# Side-chain changes in a nanobody directed at an HxlR family transcriptional regulator

The target, an HxlR family transcriptional regulator: MEFVADCRLRMATDLFTHVWDPVVLAALTAGPQRRRALRVNIGGISDKSLTEALERLVGSGLVHRRSYAEAPPRVDYALTALGRTFADGPMRALADWVVQHGDDLIEAEEAP

The starting nanobody, numbered sequentially along the chain: EVQLVESGGGLVQAGGSLRLSCVASGITIGNRIMAWYRQPPGNERDWVATINLVETNYADSVKGRFTVSRDNAKNTLYLQMNSLEPEDTATYYCWDANVLIWGQGTLVTVSS

The predicted pose of the binder on its target:
């Protein structure tokens, strides 16, 4: 059995294949948000990229799209229970590491 | 170091008001997606309110009674809580979605 075929870390990091997916997840850790709020607050993301990220995250079960029968109709996006566990565990651990060591990474990248 | 420090909690009579503060250090809170959560004794953390660049949003149980705001000059997030009920008794936490961190919490006890 090859290491790469059984590597559980590889399975976990597949969720980060698309750069915008973890950013959208992070934004939704602050509670339910409408698409327009995500588009404005994330910044730098195109409408196409946001749509694709939301579709992937809904399809993977980390985010659910909520529809409200109101006039006018209202839609928002929220973390599922699974999405919350991913945010509270792996994503928080990565964010903690970046907070502690991010300047070291930026400095290394900028070094001549 | 990045920190969020909540304050303003305490004992208050039903029908009363409190204003919670969350002072950030190591980050600037302007243009961030931030939230208030609360954890009633023996229960999970529940979403209370979100503030972003577009709007504020509230859990149904607090809508009309609670107001989230921020003061960028003081680097502080606020939660104004009016018409408090015993069911509002909880430890209140602020959350920053950009760095995925919690504050230490501040206890609010509402007596009947």
């Amino acid at each position: 059995m090859e290491f790469v075929a059984d590597c559980r870390l590889r399975m976990a990091t597949d969720l980060f294949t698309h750069v915008w997916d973890p950013v959208v997840l992070a934004a939704l850790t602050a509670g339910p948000q409408r698409r327009r709020a995500l588009r404005v607050n994330i910044g730098g993301i195109s409408d196409k990229s946001l749509t694709e990220a939301l579709e992937r995250l809904v399809g993977s079960g980390l985010v659910h799209r909520r529809s409200y029968a109101e006039a006018p109709p209202r839609v928002d996006y929220a973390l599922t229970a699974l999405g919350r566990t991913f945010a509270d565990g792996p994503m928080r651990a990565l964010a903690d590491w970046v907070v502690q060591h991010g300047d070291d990474l930026i400095e290394a990248e900028e070094a001549p | 170091e990045v920190q969020l420090v909540e304050s303003g909690g305490g004992l208050v009579q039903a029908g009363g008001s409190l204003r919670l503060s969350c002072v950030a250090s190591g980050i600037t809170i302007g243009n961030r997606i931030m939230a208030w959560y609360r954890q009633p004794p023996g229960n999970e953390r529940d979403w209370v309110a979100t503030i972003n660049l577009v709007e504020t949003n509230y859990a149904d149980s607090v809508k009309g009674r609670f107001t989230v705001s921020r003061d960028n000059a003081k680097n502080t997030l606020y939660l104004q809580m009016n018409s408090l009920e015993p069911e509002d008794t909880a430890t209140y936490y602020c959350w920053d979605a950009n760095v995925l961190i919690w504050g230490q919490g501040t206890l609010v006890t509402v007596s009947s």

All structures here were modeled rather than measured, so every effect on binding is a prediction.

## The CDR1 and CDR2 loops

The first variant combined I33L in CDR1 with N52G in CDR2. Binder I33 had packed against target A27, A30 and N41, while N52 hydrogen-bonded to target Q33 and N41. Against the starting design, the pair won on predicted binding and became the template, the best design so far. Leucine kept the isoleucine's contacts and reached target Q33, whereas glycine only grazed N41. The asparagine's hydrogen bonds thus seemed dispensable, although neither mutation could be credited alone.

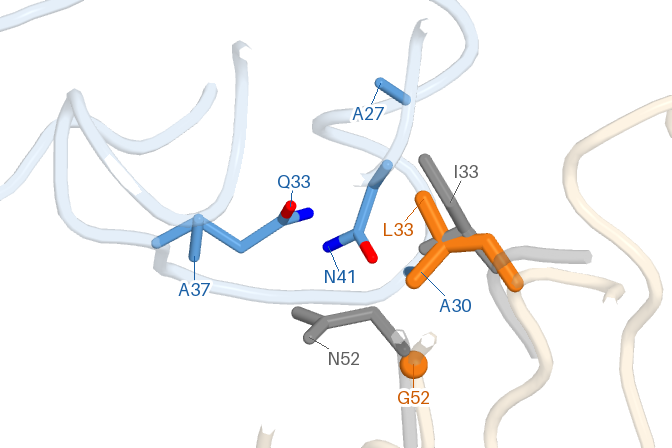
I33L and N52G beside target A27, A30, Q33, A37 and N41, with old side chains gray, new ones orange and target residues blue. Here and below, any dashes link polar atoms that lie close in one sampled model; the text goes by what most predictions agree on, which may be fewer bonds.

T50W, L53P and T56E followed, all in CDR2. T50 had packed on target A30 and hydrogen-bonded to its backbone, L53 lay against target V40 and N41, and T56 had no steady contact. Given these mutations, the model expected improved binding, and all three entered the template. W50 spread across target A30, G31, Q33 and A37 and hydrogen-bonded to the P32 backbone. P53 kept the leucine's packing but lost its backbone hydrogen bond to N41, and E56 stayed off the interface. The likeliest source of the gain was the broad indole ring covering a surface rich in small residues.

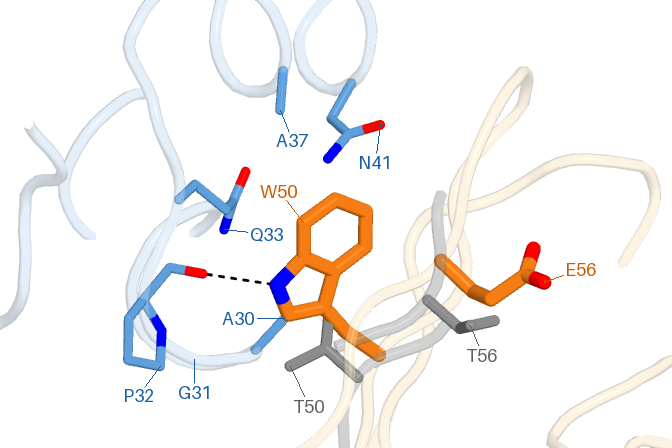
T50W and T56E with target A30, G31, P32, Q33, A37 and N41.

The next variant carried W50T, P53D and the CDR3 mutation A97F, altering the residue over target A30–A37, the proline against V40 and N41, and an alanine that skimmed A26, T29 and A30. With these applied, predicted binding was greatly reduced, and the template stood. The binder shifted, T50 touched only target A30, and D53 regained a backbone hydrogen bond to N41. F97 reached target V23, A26, A27 and I42, but binder V54, W95 and L100 all lost contacts. The new packing apparently could not offset the smaller footprint at 50 and the displacement.

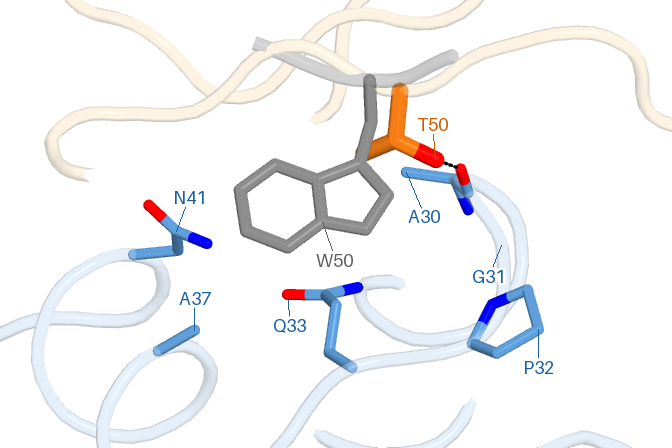
W50T with target A30, G31, P32, Q33, A37 and N41.

## Binder positions 33 and 35

L33F and A35L enlarged two binder residues that rested on target A30, with L33 also touching A27 and N41. This variant showed far poorer predicted binding and was set aside. It could not be placed reliably on the target, perhaps because so close an approach to A30 left little room for bulk.

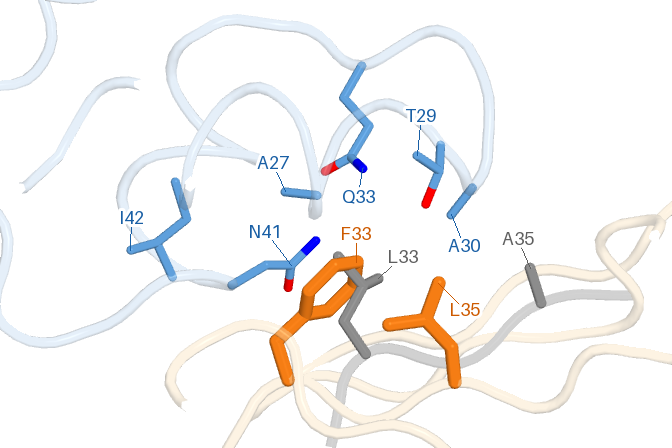
L33F and A35L with target A27, T29, A30, Q33, N41 and I42.

L33Y replaced the same leucine and was paired with V99L, at a CDR3 valine that only brushed target R92 and A95. Placed in the template, the pair seemed strongly unfavorable to predicted binding. Again no dependable complex emerged. Position 33, being more closely engaged, was the likelier cause.

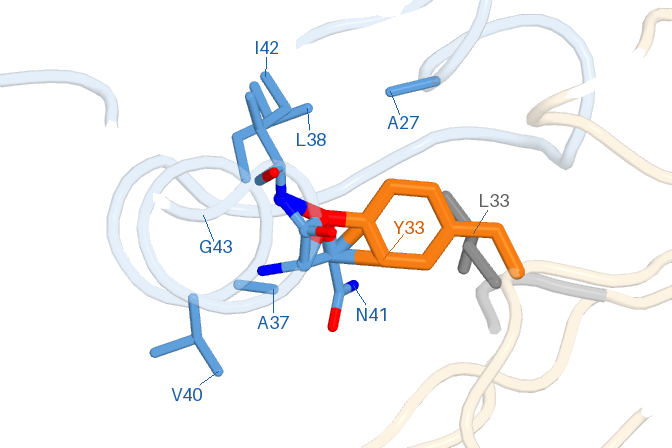
L33Y with target A27, A37, L38, V40, N41, I42 and G43.

L33I restored the original residue against target A27, A30 and N41, while A35Y replaced the alanine on A30. Given both, the variant was expected to fall far short of the template in binding. Its position on the target remained unresolved. Because isoleucine had supported an interface in the starting design, suspicion fell on the large tyrosine.

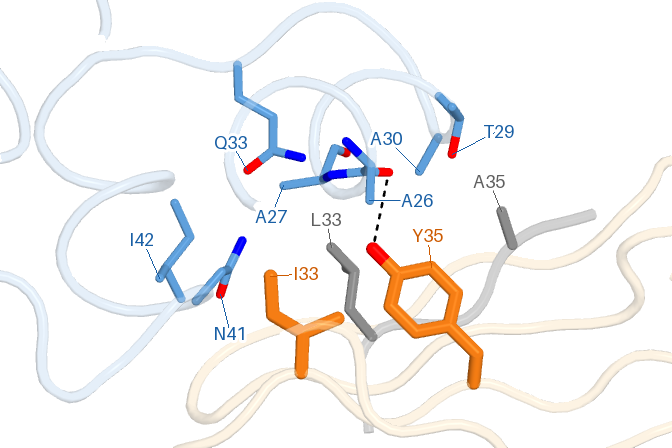
L33I and A35Y with target A26, A27, T29, A30, Q33, N41 and I42.

## The rim and the CDR3 contacts

N57D and V99I altered the rim, where binder N57 grazed target P32 and binder V99 grazed R92 and A95. Against the template, the pair won on predicted binding and was carried forward. Both new residues remained marginal. Binder W95 gained packing on target R92, while binder E55 lost its salt bridge to target R34. These contacts did not clearly explain the gain.

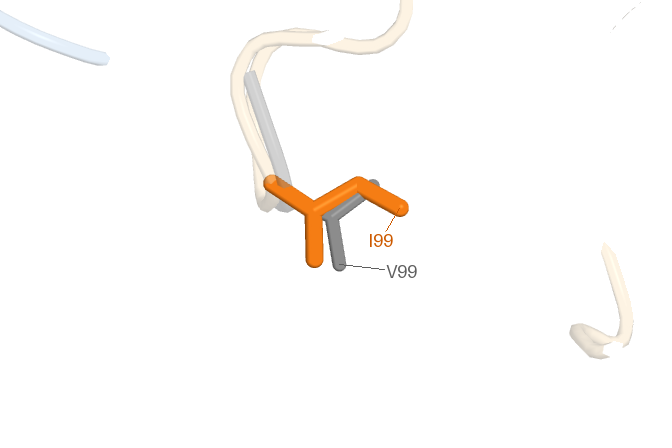
V99I, with no target residue near enough to be drawn.

L33F was then combined with I99V, changing the leucine on target A27, A30 and N41 and the isoleucine near A95. The model expected sharply diminished binding, and neither was kept. F33 retained the leucine's partners and added target Q33. However, binder Y37 exchanged its hydrogen bond to target R84 for contacts with T29 and A30, and binder W95 lost its hydrogen bond to T29 and its packing on R92. The ring may have unsettled its neighbors, though the reversal at 99 could also have contributed.

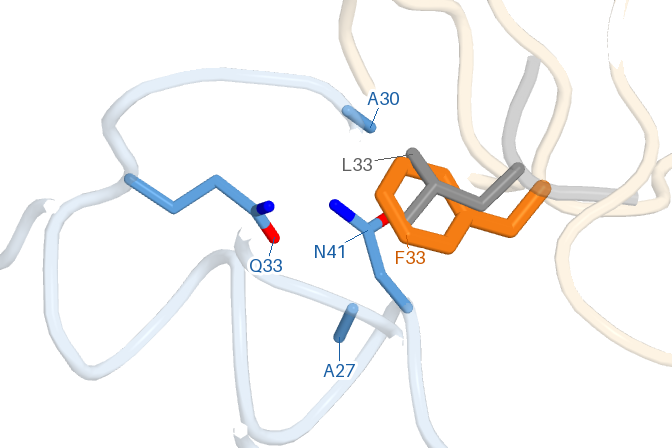
L33F with target A27, A30, Q33 and N41.

A97W and L100Y brought aromatics into CDR3. A97 had skimmed target A26, T29 and A30, while L100 packed against A26, M91, R92 and A95, with a backbone hydrogen bond to R92. With both applied, predicted binding was roughly maintained, and the template was retained. W97 reached target V23, A26, A27 and I42. Y100 preserved the leucine's contacts and also packed on target A87, hydrogen-bonding to its backbone. This region seemed to have room for rings, but their added contact brought no net benefit, and binder W95 lost its packing on R92.

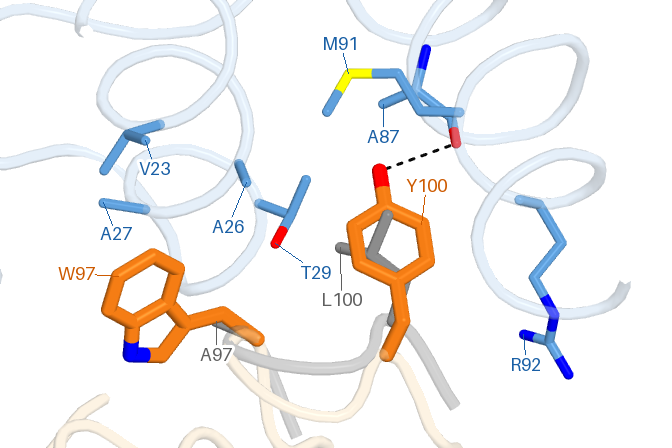
L100Y and A97W with target V23, A26, A27, T29, A87, M91 and R92.

L33V, V54T and L100P changed the leucine on target A27, A30 and N41, the valine on V40, and the leucine spanning A26 and M91–A95. This variant showed poorer predicted binding and was dropped. T54 still touched V40, but V33 kept only N41, and P100 lost A26 and M91. The shorter side chains probably left hydrophobic surface uncovered, a cost that the return of the binder E55 salt bridge did not repay.

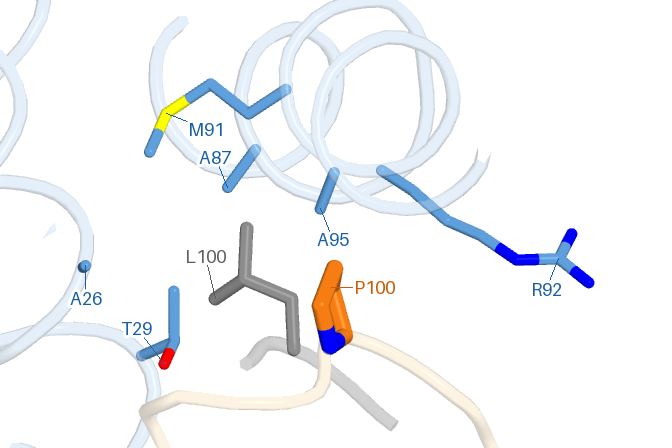
L100P with target A26, T29, A87, M91, R92 and A95.

## The central face and its flanks

A35Y, W50H and W95V replaced the alanine on target A30, the tryptophan over A30–A37, and the tryptophan that hydrogen-bonded to T29 and packed on T29 and R92. In the template, they appeared highly unfavorable to predicted binding. No trustworthy binding mode was found. Crowding at 35 and the loss of both indole rings were plausible causes that could not be separated.

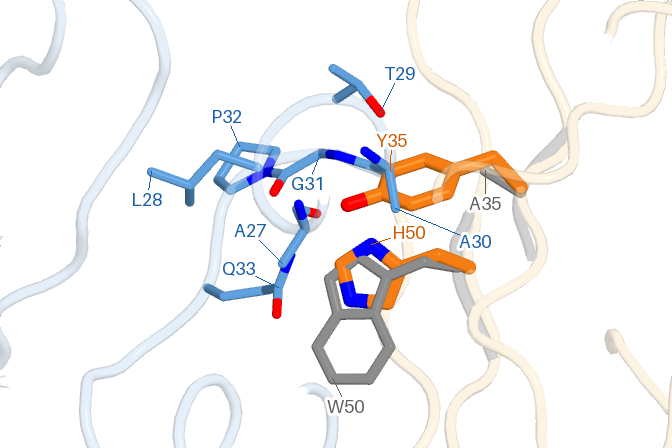
W50H and A35Y, with the variant laid onto the earlier design's pose, beside target A27, L28, T29, A30, G31, P32 and Q33.

G52V added a side chain where glycine grazed target N41, and L100M replaced the leucine on A26, M91, R92 and A95. Given these, the variant was expected to bind far less well than the template. V52 packed on N41, but binder P53 and V54 lost their contacts with target N41 and V40, while M100 traded A26 for A87. The branched valine may have levered CDR2 away from the target helix.

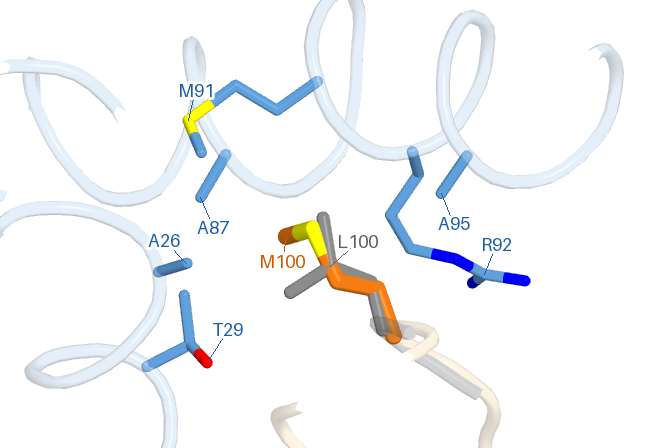
L100M with target A26, T29, A87, M91, R92 and A95.

L33P and W50T changed the two residues that together covered target A27, A30, A37 and N41. Against the template, the pair lost heavily on predicted binding. P33 touched only N41 and T50 only A30, so much of that packing disappeared. Proline may also have strained the binder's backbone.

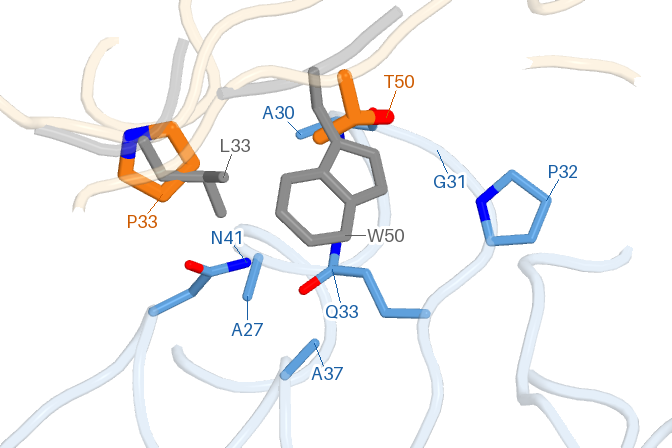
W50T and L33P with target A27, A30, G31, P32, Q33, A37 and N41.

L33Q and L100I replaced the leucines facing target A27, A30 and N41 and target A26, M91, R92 and A95, respectively. The model expected diminished binding, leaving the template in place. The binder's new glutamine hydrogen-bonded to target Q33 but lost A27. I100 kept only its packing on M91 and R92, without the backbone hydrogen bond. A new polar contact seemingly could not compensate for reduced packing at both sites.

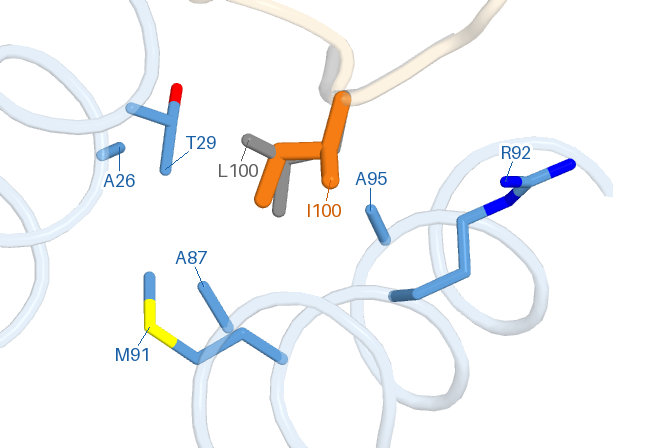
L100I with target A26, T29, A87, M91, R92 and A95.

G52S, W95F and I99L altered the glycine near target N41, the tryptophan on T29 and R92, and the isoleucine near A95. With these applied, predicted binding was about the same, and the template did not change. S52 hydrogen-bonded to N41, although binder P53 lost its contact there. F95 packed on T29 and A30 without a hydrogen bond, and L99 reached the target's V99. These conservative replacements were either individually tolerated or offset one another.

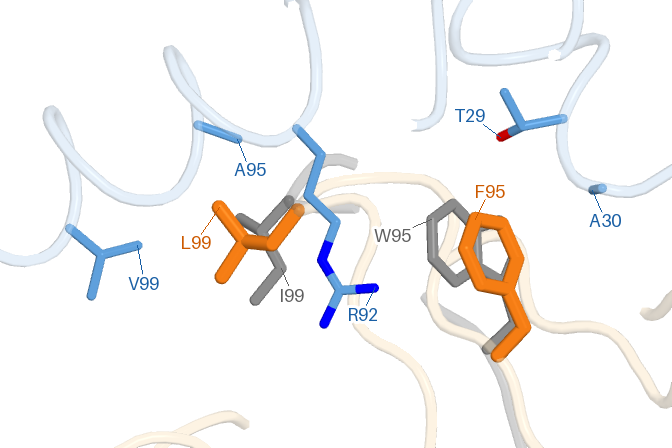
W95F and I99L with target T29, A30, R92, A95 and V99.

L33S shrank the leucine on target A27, A30 and N41, while G52Y enlarged the glycine beside N41. The variant showed far poorer predicted binding and yielded no credible complex. Lost hydrophobic packing at 33, crowding at 52, or both could have been responsible.

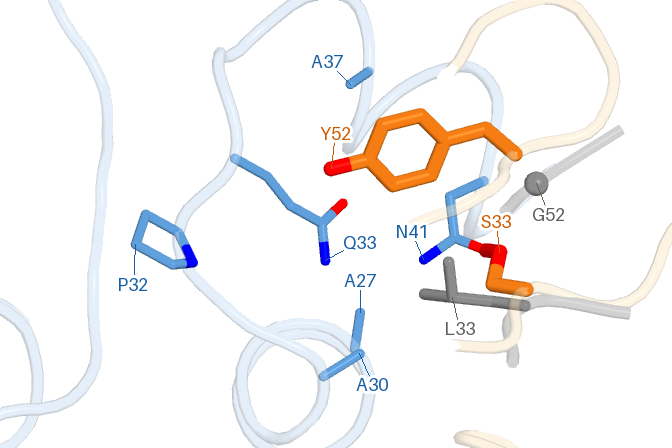
G52Y and L33S with target A27, A30, P32, Q33, A37 and N41.

L33I and W50T restored two starting residues, replacing the leucine on target A27, A30 and N41 and the tryptophan over A30–A37. In the template, this reversion seemed unfavorable to predicted binding and was not adopted. I33 lacked the A30 contact, and T50 touched A30 alone. The result supported the joint value of L33 and W50. The penalty was smaller than with L33P and W50T, suggesting that isoleucine suited position 33 better than proline.

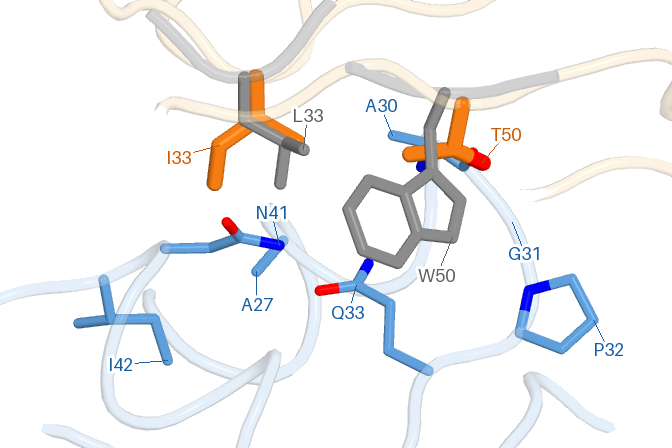
W50T and L33I with target A27, A30, G31, P32, Q33, N41 and I42.

A35M and W50Q placed long, flexible side chains where alanine had met target A30 and tryptophan had covered A30–A37. Given these, the variant was expected to fall far below the template in binding. It could not be docked with confidence. Like every enlargement of binder A35, this one came with other changes, so crowding remained an inference.

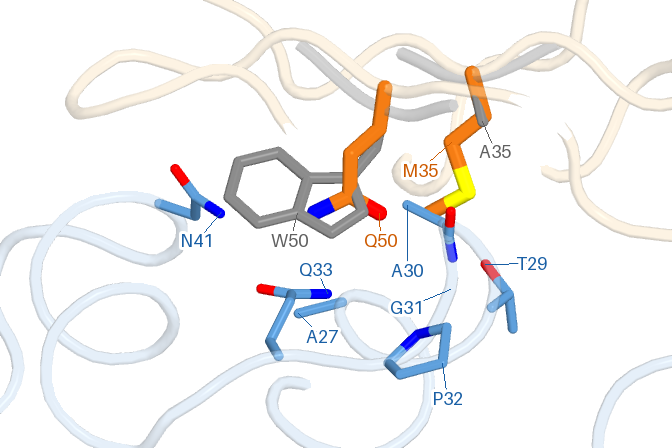
W50Q and A35M, with the variant laid onto the earlier design's pose, beside target A27, T29, A30, G31, P32, Q33 and N41.

## What the target asks of a binder

The best design carried I33L, T50W, N52G, L53P, T56E, N57D and V99I. It had a confidently modeled interface and was predicted to bind far better than the starting nanobody.

Its sequence: EVQLVESGGGLVQAGGSLRLSCVASGITIGNRLMAWYRQPPGNERDWVAWIGPVEEDYADSVKGRFTVSRDNAKNTLYLQMNSLEPEDTATYYCWDANILIWGQGTLVTVSS

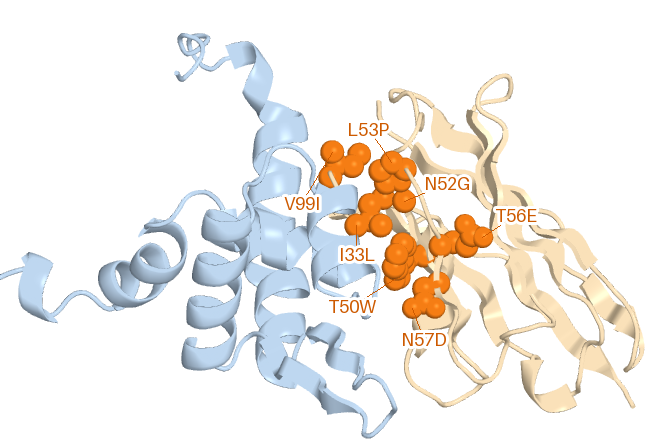
The whole final complex, with the target pale blue, the binder pale orange and side chains that differ from the start as orange spheres.

The predictions favored close packing around target A30. This meant leucine at binder position 33, alanine at 35, and tryptophan at 50 to cover the adjoining loop and A37. Binder Y37 and W47, never mutated, hydrogen-bonded to the target backbone at T29 and A30, respectively, with Y37 also reaching R84. A small residue at 52, glycine or possibly serine, suited the approach to target N41, alongside binder P53 on N41 and V54 on V40.

On the other flank, the predictions favored an aromatic at binder 95 against target T29, and a residue at 100 able to span target A26, M91, R92 and A95. Leucine did so, as did tyrosine, and binder W102 added packing on R92. The benefit of binder D57 and I99 remained unexplained.

The models argued against enlarging binder 35, placing valine or tyrosine at 52, giving up W50, or making 33 aromatic, polar or shorter. Proline, isoleucine and methionine at 100 also appeared only in poorer variants. Because mutations were always made in combination, these preferences rested on comparisons across variants rather than on isolated effects.